The target is a PucR family transcriptional regulator from Streptosporangiales: ADLARSVRWTMPRTVDCVALAARARDEPSRPGLPPDVLADLDRSDPCLVVPDPDGPGRHGLLDALAADWTVVIGPAVGVGEAALSLRLARDALALARRGVLDDGRSIRAAHHLATLMIFQDEALIQIMGRARLAPLRALRPAQRDRLAETLLAWLQSGNATEVAARLHIHPQTVRYRLRQATELFADQLGTPGDRFELEVVLRARAAGLHAVPD

The starting design is a 66-residue minibinder: MRLSYEELAERAREALEEALESGEIDVSEAARIVMEALFRDPRAAEIYGRAAAVIAARRRRERRRR

The two are predicted to dock like this:
Amino acid sequence: ADLARSVRWTMPRTVDCVALAARARDEPSRPGLPPDVLADLDRSDPCLVVPDPDGPGRHGLLDALAADWTVVIGPAVGVGEAALSLRLARDALALARRGVLDDGRSIRAAHHLATLMIFQDEALIQIMGRARLAPLRALRPAQRDRLAETLLAWLQSGNATEVAARLHIHPQTVRYRLRQATELFADQLGTPGDRFELEVVLRARAAGLHAVPD
Amino acid sequence: MRLSYEELAERAREALEEALESGEIDVSEAARIVMEALFRDPRAAEIYGRAAAVIAARRRRERRRR
Repeated sequence: ADLARSVRWTMPRTVDCVALAARARDEPSRPGLPPDVLADLDRSDPCLVVPDPDGPGRHGLLDALAADWTVVIGPAVGVGEAALSLRLARDALALARRGVLDDGRSIRAAHHLATLMIFQDEALIQIMGRARLAPLRALRPAQRDRLAETLLAWLQSGNATEVAARLHIHPQTVRYRLRQATELFADQLGTPGDRFELEVVLRARAAGLHAVPD
Repeated sequence: MRLSYEELAERAREALEEALESGEIDVSEAARIVMEALFRDPRAAEIYGRAAAVIAARRRRERRRR
């Protein structure tokens, strides 16, 4: 109580934990940090704890860091859950380094939670994909890609016109591809659990995890 | 008998402030210690609030002298 009176401070409602990796340099810039941002930049897995991430100056800090660092922002969490925010940021950083996630200006892990979940056990997803994507084995690689892409877009939207717009192809082409897909995957598309697994493996495939054995 | 987490947090703040004033650690080391505690134990949130204020005050002092 006495010490609280001598030091004026407010516990932040939330924090972002930020995972960082130097892009291509051994000596990335060390930016000036707001006094309330905690940083550990001297270790092999550098990170920040950013209080009140919607507050003034936060986006400017992250934008400045993005010049020399890959910046991956974990979900906003209560202070006591900071380890979760950091773990998710580091998981997303690892996927970005592999080209699974777009490493443009910065990456927000909260926008990629399904992908993070899918990549938690890649061997499991590859086994699932072997079974679910078996019907594609008879197709040539380019045909597999076109059909998988169209089927995934269909599963996400349920609307052939929306699929056509999203993939930038003629609606008639979408209809032909969907007819082929429904013939190849009819049993799976009719079973809700199988349909869910099919969408999971198609998402993994689109992100670069190719599970169909040759 | 057993200290509350608030009492433990205040003792940790005092120890951190003493280590900073004596030069035993610098501001970067202090931040690392606080972050490691926070990541290891969710109940260290009480430490975070108090320790972050000490670190912020020290960093503001160091900026004025530059």

The binder's second and third helices cover a largely hydrophobic site that includes the target's Leu38, Val49, Val79 and Ala82. Around it lie target loops bearing Trp9, Pro35 and Asp42. All structures and effects on binding described here come from prediction, not from experiment.

## Mutant 1

Binder Phe39 contacts the target's Cys17, Val49, Ala82, Ala83 and Leu86, and binder Ala56 meets target Pro35. What does p.Phe39Pro + p.Ala56Leu do?

The pair is predicted to diminish binding sharply relative to the starting design. No reliable pose emerges, but proline probably both empties a hydrophobic pocket and distorts helix 2.

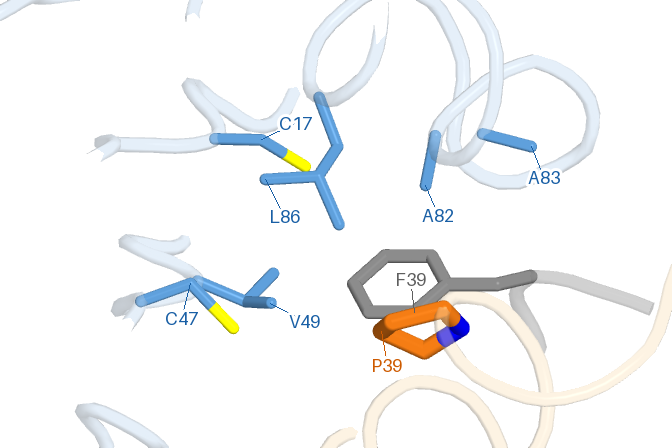
p.Phe39Pro (old side chain gray, new orange) is shown with target Cys17, Val49 and Leu86 (blue). Dashes in these pictures mark polar contacts in a single prediction; some don't hold up in repeat predictions, and the text doesn't count them.

## Mutant 2

Binder Leu38 rests on target Val79 and Ala82, and binder Ala56 on target Pro35. How does p.Leu38Phe + p.Ala56Glu fare?

The modelled interaction gets much weaker, leaving the binder's placement uncertain. Either the bulky ring or the new charge could be responsible.

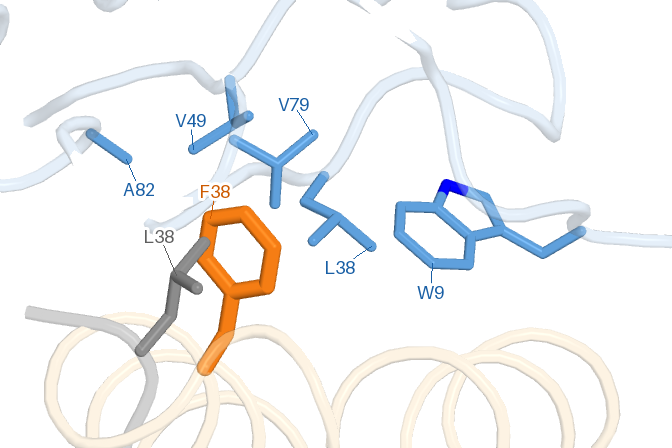
p.Leu38Phe is shown with target Val49, Val79 and Ala82.

## Mutant 3

Binder Ala45 touches target Val79, while binder Tyr48 spans target Pro12, Leu38, Val49 and Val79. What follows from p.Ala45Asp + p.Tyr48Phe?

This mutant is expected to be a weaker binder, and its contacts are unresolved. A charge beside valine may be costly, as may losing the tyrosine hydroxyl.

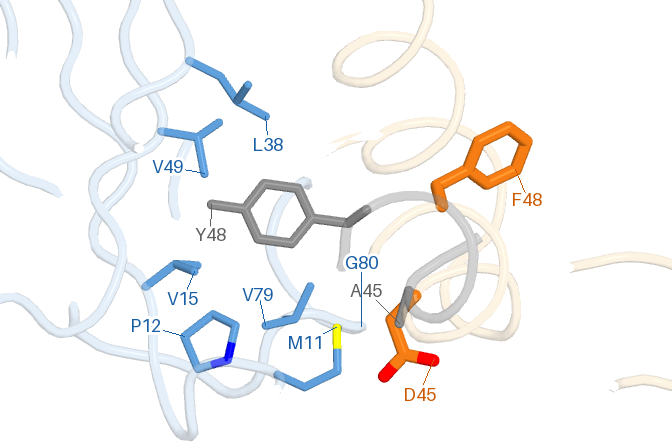
p.Ala45Asp + p.Tyr48Phe appears with target Pro12, Leu38 and Val79.

## Mutant 4

What if p.Tyr48Leu alone replaces the ring on that same patch?

Binding is predicted to diminish. There is no dependable pose to inspect, but leucine may be too short to span the patch.

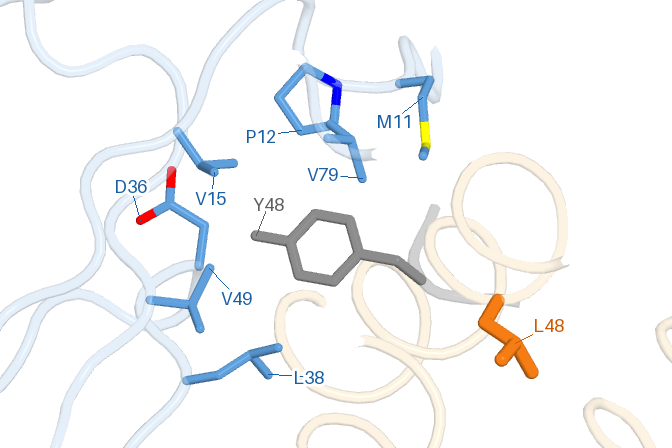
p.Tyr48Leu appears with target Pro12, Leu38, Val49 and Val79.

## Mutant 5

Binder Arg59 hydrogen-bonds to the target backbone at Leu33, Pro34, Pro35 and Val37. Binder Arg63 bonds to the backbone of target Leu33 and touches Pro35. What comes of p.Arg59Asn + p.Arg63Gln?

The pair is predicted to boost binding, and this mutant becomes the current lead. Asn59 keeps a backbone bond to target Pro35, and Gln63 to target Leu33. Elsewhere, binder Glu36 gains a salt bridge to target Arg43, and binder Ala56 meets target Asp36. Shorter, neutral amides may satisfy this loop while giving up less flexibility.

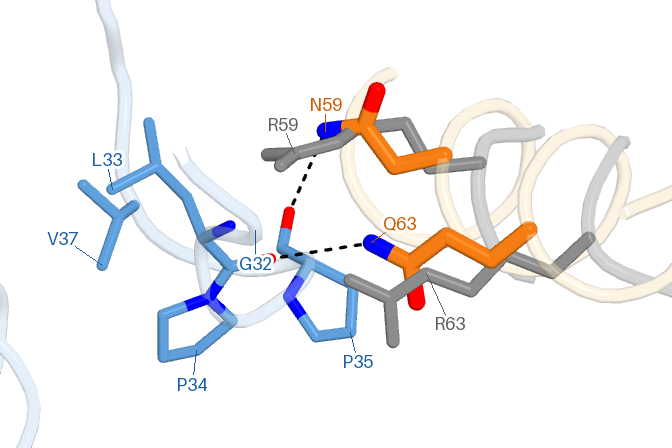
p.Arg59Asn + p.Arg63Gln is shown with target Leu33, Pro34, Pro35 and Val37.

## Mutant 6

Binder Phe39 sits in its pocket, now also touching target Cys47, while binder Arg50 has no lasting contact. How does p.Phe39Tyr + p.Arg50Phe compare?

A much weaker binder is expected, with no trustworthy pose. The nonpolar pocket may reject a hydroxyl, though the mutation at position 50 could contribute.

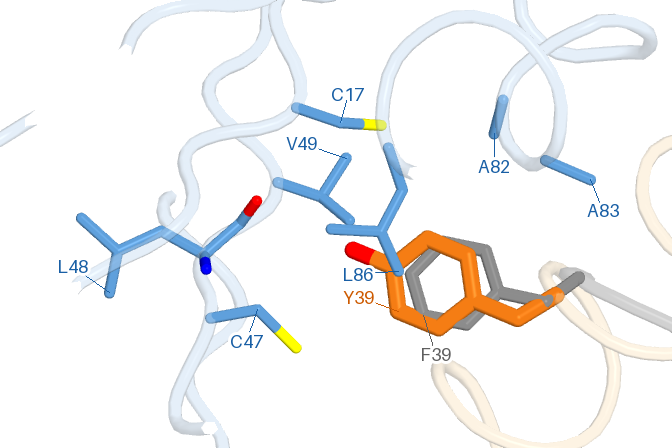
p.Phe39Tyr is drawn with target Cys17, Cys47 and Leu86.

## Mutant 7

With binder Phe39 in that pocket and binder Ala45 against target Val79, what does p.Phe39Leu + p.Ala45Phe do?

The modelled interaction gets far weaker. Leu39 retains only target Ala82, Ala83 and Leu86, while Phe45 reaches target Trp9, Met11, Pro12 and Pro51 as well as Val79. The binder shifts and loses its salt bridge to target Arg43, perhaps because the pocket is underfilled or the new ring acts as a wedge.

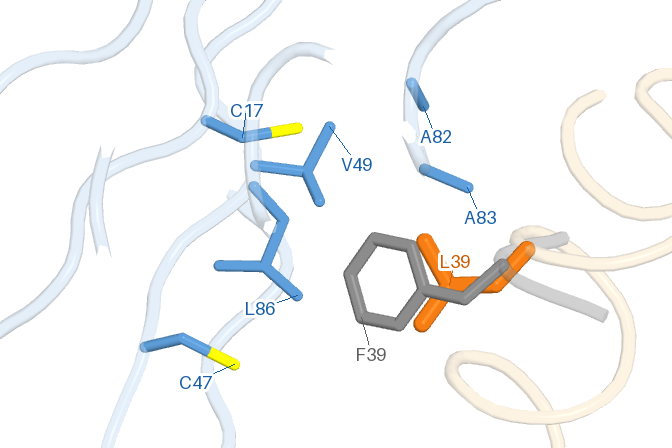
p.Phe39Leu is drawn with target Cys17, Val49, Ala82 and Leu86.

## Mutant 8

Binder Arg32 lies against target Asp40 and Arg43, and binder Ala53 grazes target Trp9. What is the effect of p.Arg32Lys + p.Ala53Pro?

This mutant is expected to be a stronger binder and becomes the current lead. Lys32 forms a salt bridge with target Asp42, Pro53 settles against target Trp9, and binder Tyr48 adds target Met11. These gains plausibly outweigh losing the bridge to target Arg43 and a contact with target Ala83, although neither mutation can be credited alone.

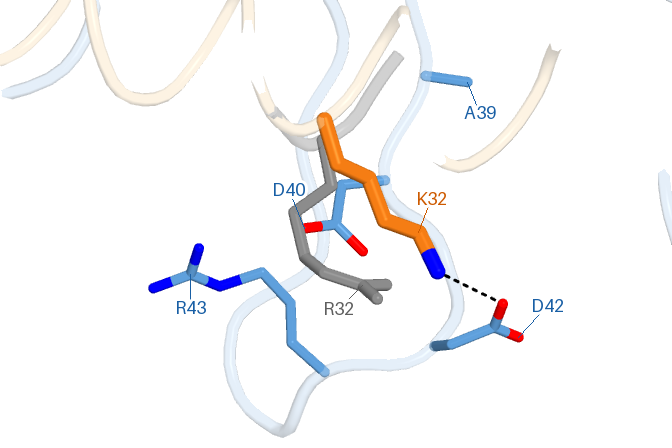
p.Arg32Lys appears with target Asp40, Asp42 and Arg43.

## Mutant 9

Binder Lys32 touches target Asp40 and pairs with Asp42, while binder Pro53 meets target Trp9. What happens with p.Lys32Asn + p.Pro53Ile?

The pair is predicted to diminish binding greatly. Asn32 hydrogen-bonds to target Asp40 and Arg43, and Ile53 still meets target Trp9, but binder Ala31 and Ala56 lose contacts. The missing salt bridge is a plausible cause, as is altered helix geometry without proline.

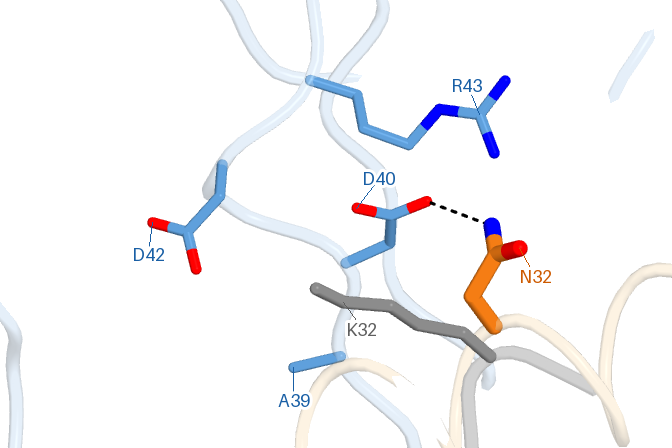
p.Lys32Asn appears with target Asp40, Asp42 and Arg43.

## Mutant 10

Binder Ala31 touches target Leu38. What does p.Ala31Val do?

Predicted binding is essentially unchanged, so the current lead stays. Valine also reaches target Ala39, apparently to little benefit.

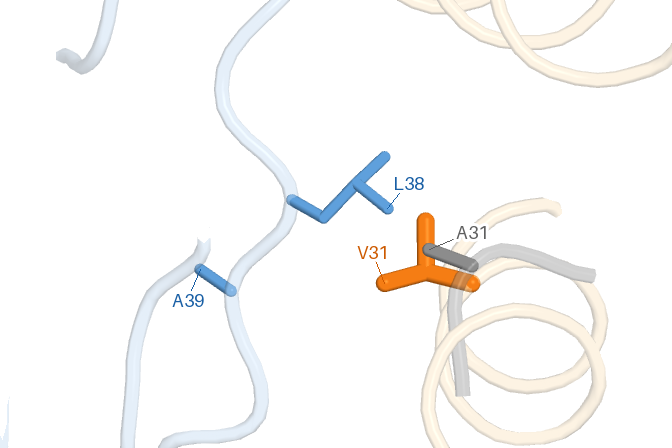
p.Ala31Val is shown with target Leu38 and Ala39.

## Mutant 11

Binder Glu46, in helix 3, makes no consistent contact with the target. How does p.Glu46His fare?

The modelled interaction gets stronger, making this the current lead. Histidine has no regular partner on the target either, so contacts do not explain the gain.

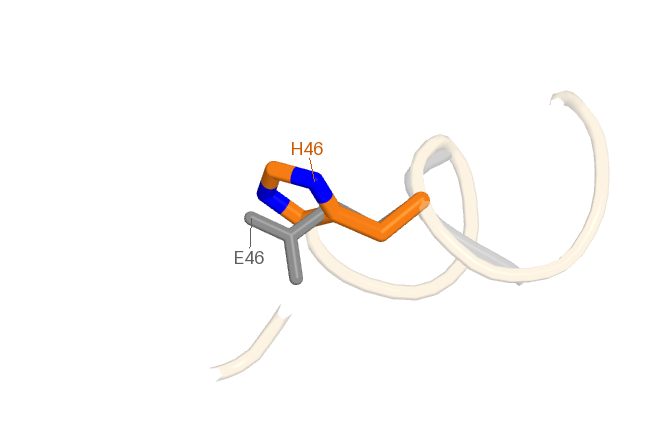
p.Glu46His is shown with no target residue near enough to draw.

## Mutant 12

Binder Ala31 meets target Leu38, and binder Lys32 engages target Asp40 and Asp42. What follows from p.Ala31Val + p.Lys32His?

A weaker binder is expected. Val31 adds target Ala39 and Asp40, while His32 trades the salt bridge for hydrogen bonds to target Asp40 and Arg43. Binder Val34 and Met35 lose some packing. Since p.Ala31Val alone is neutral in an earlier lead, histidine is the likelier cause.

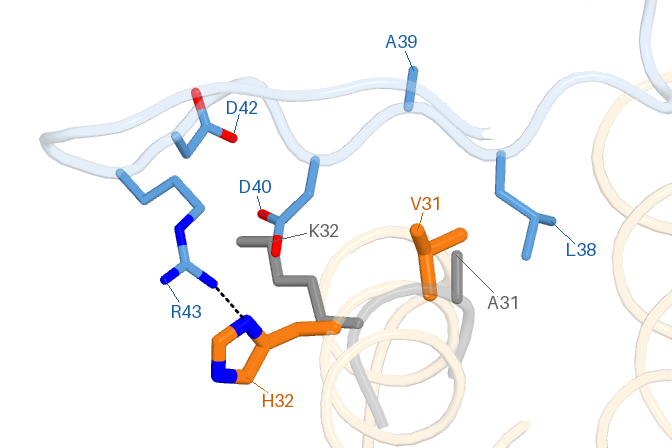
p.Ala31Val + p.Lys32His is drawn with target Leu38, Asp40 and Asp42.

## Mutant 13

Binder Glu17 has no steady partner on the target, and binder Arg60 leans on target Pro35. What comes of p.Glu17Ala + p.Arg60His?

The modelled interaction holds level, and neither mutation is kept. Ala17 stays out of the interface and His60 still meets target Pro35, suggesting that this contact does not need arginine.

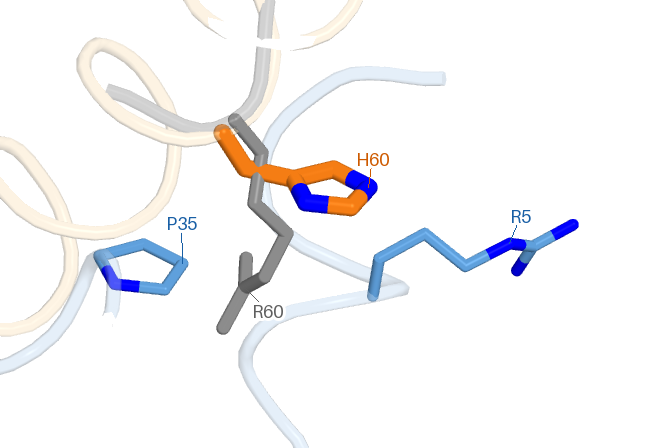
p.Arg60His appears with target Arg5 and Pro35.

## Mutant 14

What if p.Arg60Ala shortens that same side chain beside target Pro35?

No real change in binding is predicted, and the current lead remains. Even alanine keeps the contact, so side-chain length seems unimportant here. Binder Phe39 loses touch with target Cys17, at no evident cost.

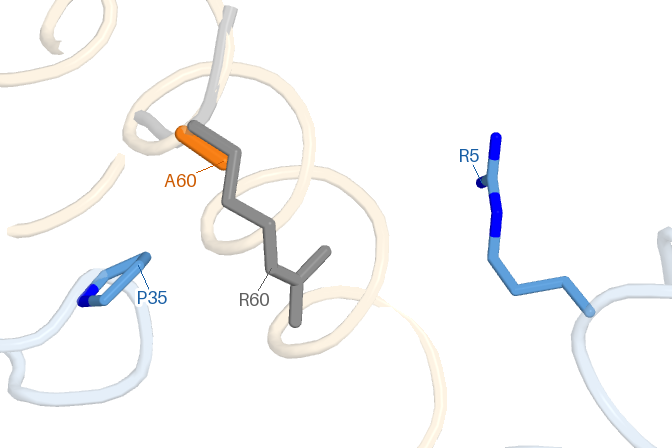
p.Arg60Ala appears with target Arg5 and Pro35.

## Mutant 15

Binder Leu38 lies against target Val79 and Ala82. What does p.Leu38Pro do?

It is predicted to diminish binding severely, and the binder cannot be placed with confidence. Proline lacks a backbone amide hydrogen and probably disrupts helix 2 right beside binder Phe39.

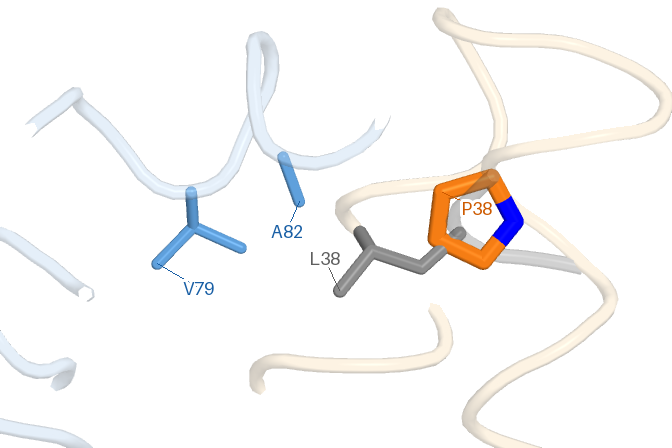
p.Leu38Pro is shown with target Val79 and Ala82.

## Mutant 16

Binder Leu38 has those same partners, whereas binder Ala57 has no persistent one. How does p.Leu38Ile + p.Ala57Thr compare?

This mutant is expected to bind about equally well and is not adopted. Ile38 keeps target Val79 and Ala82 and adds Val49, while Thr57 remains unengaged. An aliphatic side chain of similar size seems to suffice.

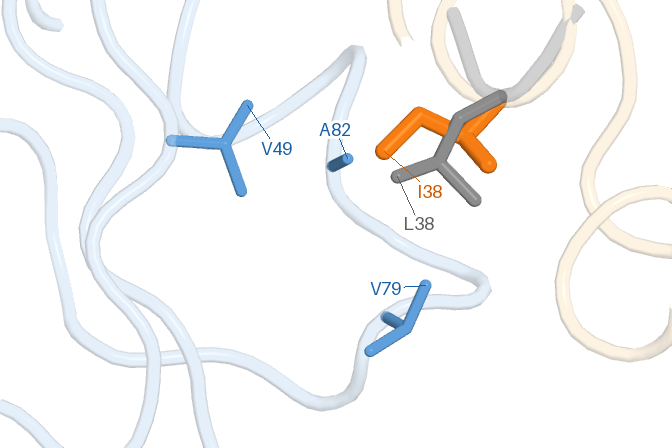
p.Leu38Ile is shown with target Val49, Val79 and Ala82.

## Mutant 17

Binder Leu38 touches target Val79 and Ala82, and binder Phe39 fills the adjoining pocket. What happens with p.Leu38Phe + p.Phe39Ser?

The modelled interaction gets much weaker. Phe38 meets target Val49 and Ala82, but Ser39 only brushes target Ala83. Binder Ala31, Val34 and Pro42 lose contacts, though binder Ser28 gains a hydrogen bond to target Asp42. The new ring probably cannot make up for the vacated pocket.

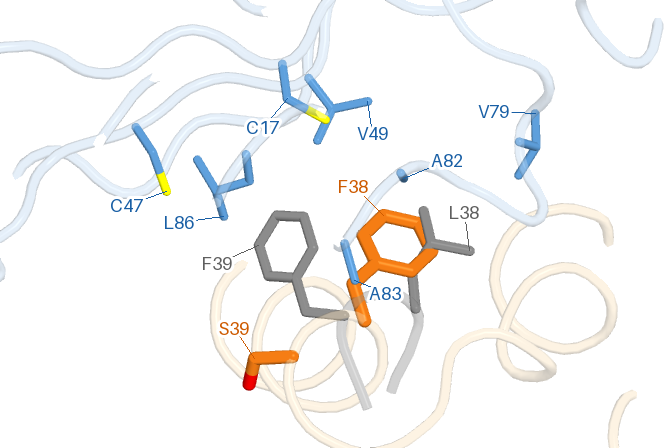
p.Leu38Phe + p.Phe39Ser is drawn with target Val49, Ala82, Ala83 and Leu86.

## The resulting design

The best design carries p.Arg32Lys + p.Glu46His + p.Ala53Pro + p.Arg59Asn + p.Arg63Gln and is expected to be a far stronger binder than the starting design: MRLSYEELAERAREALEEALESGEIDVSEAAKIVMEALFRDPRAAHIYGRAAPVIAARNRREQRRR

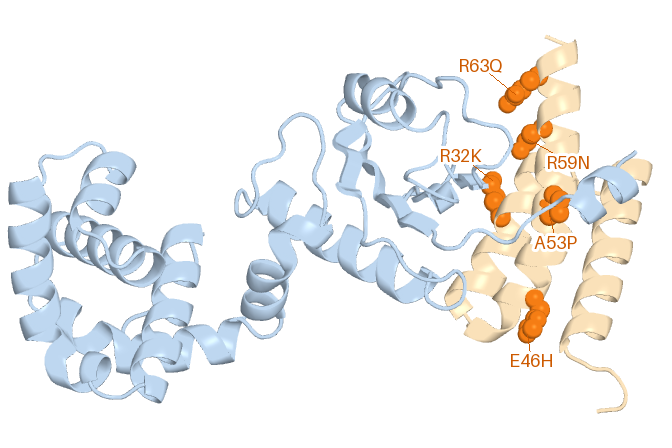
The final complex shows the target in pale blue and the binder in pale orange, with mutated side chains as orange spheres.

## What this target wants

The predictions favor a hydrophobic binder face, with Phe39 in the pocket, leucine or isoleucine at 38, and Tyr48 reaching from target Pro12 to Val79. Binder Met35 also packs broadly, though it is never varied.

At the edges, they favor binder Lys32 near target Asp42 together with binder Pro53 on target Trp9, and the amide pair Asn59 and Gln63 along the target's loop backbone. Binder His46 is favored for unclear reasons, while positions 31 and 60 tolerate the replacements tried.

They argue against proline at binder position 38 and leucine at 48. On the less certain evidence of paired mutations, they also discourage replacing binder Phe39 or Lys32, putting a ring at 38, and adding bulk or charge at 45 or 56.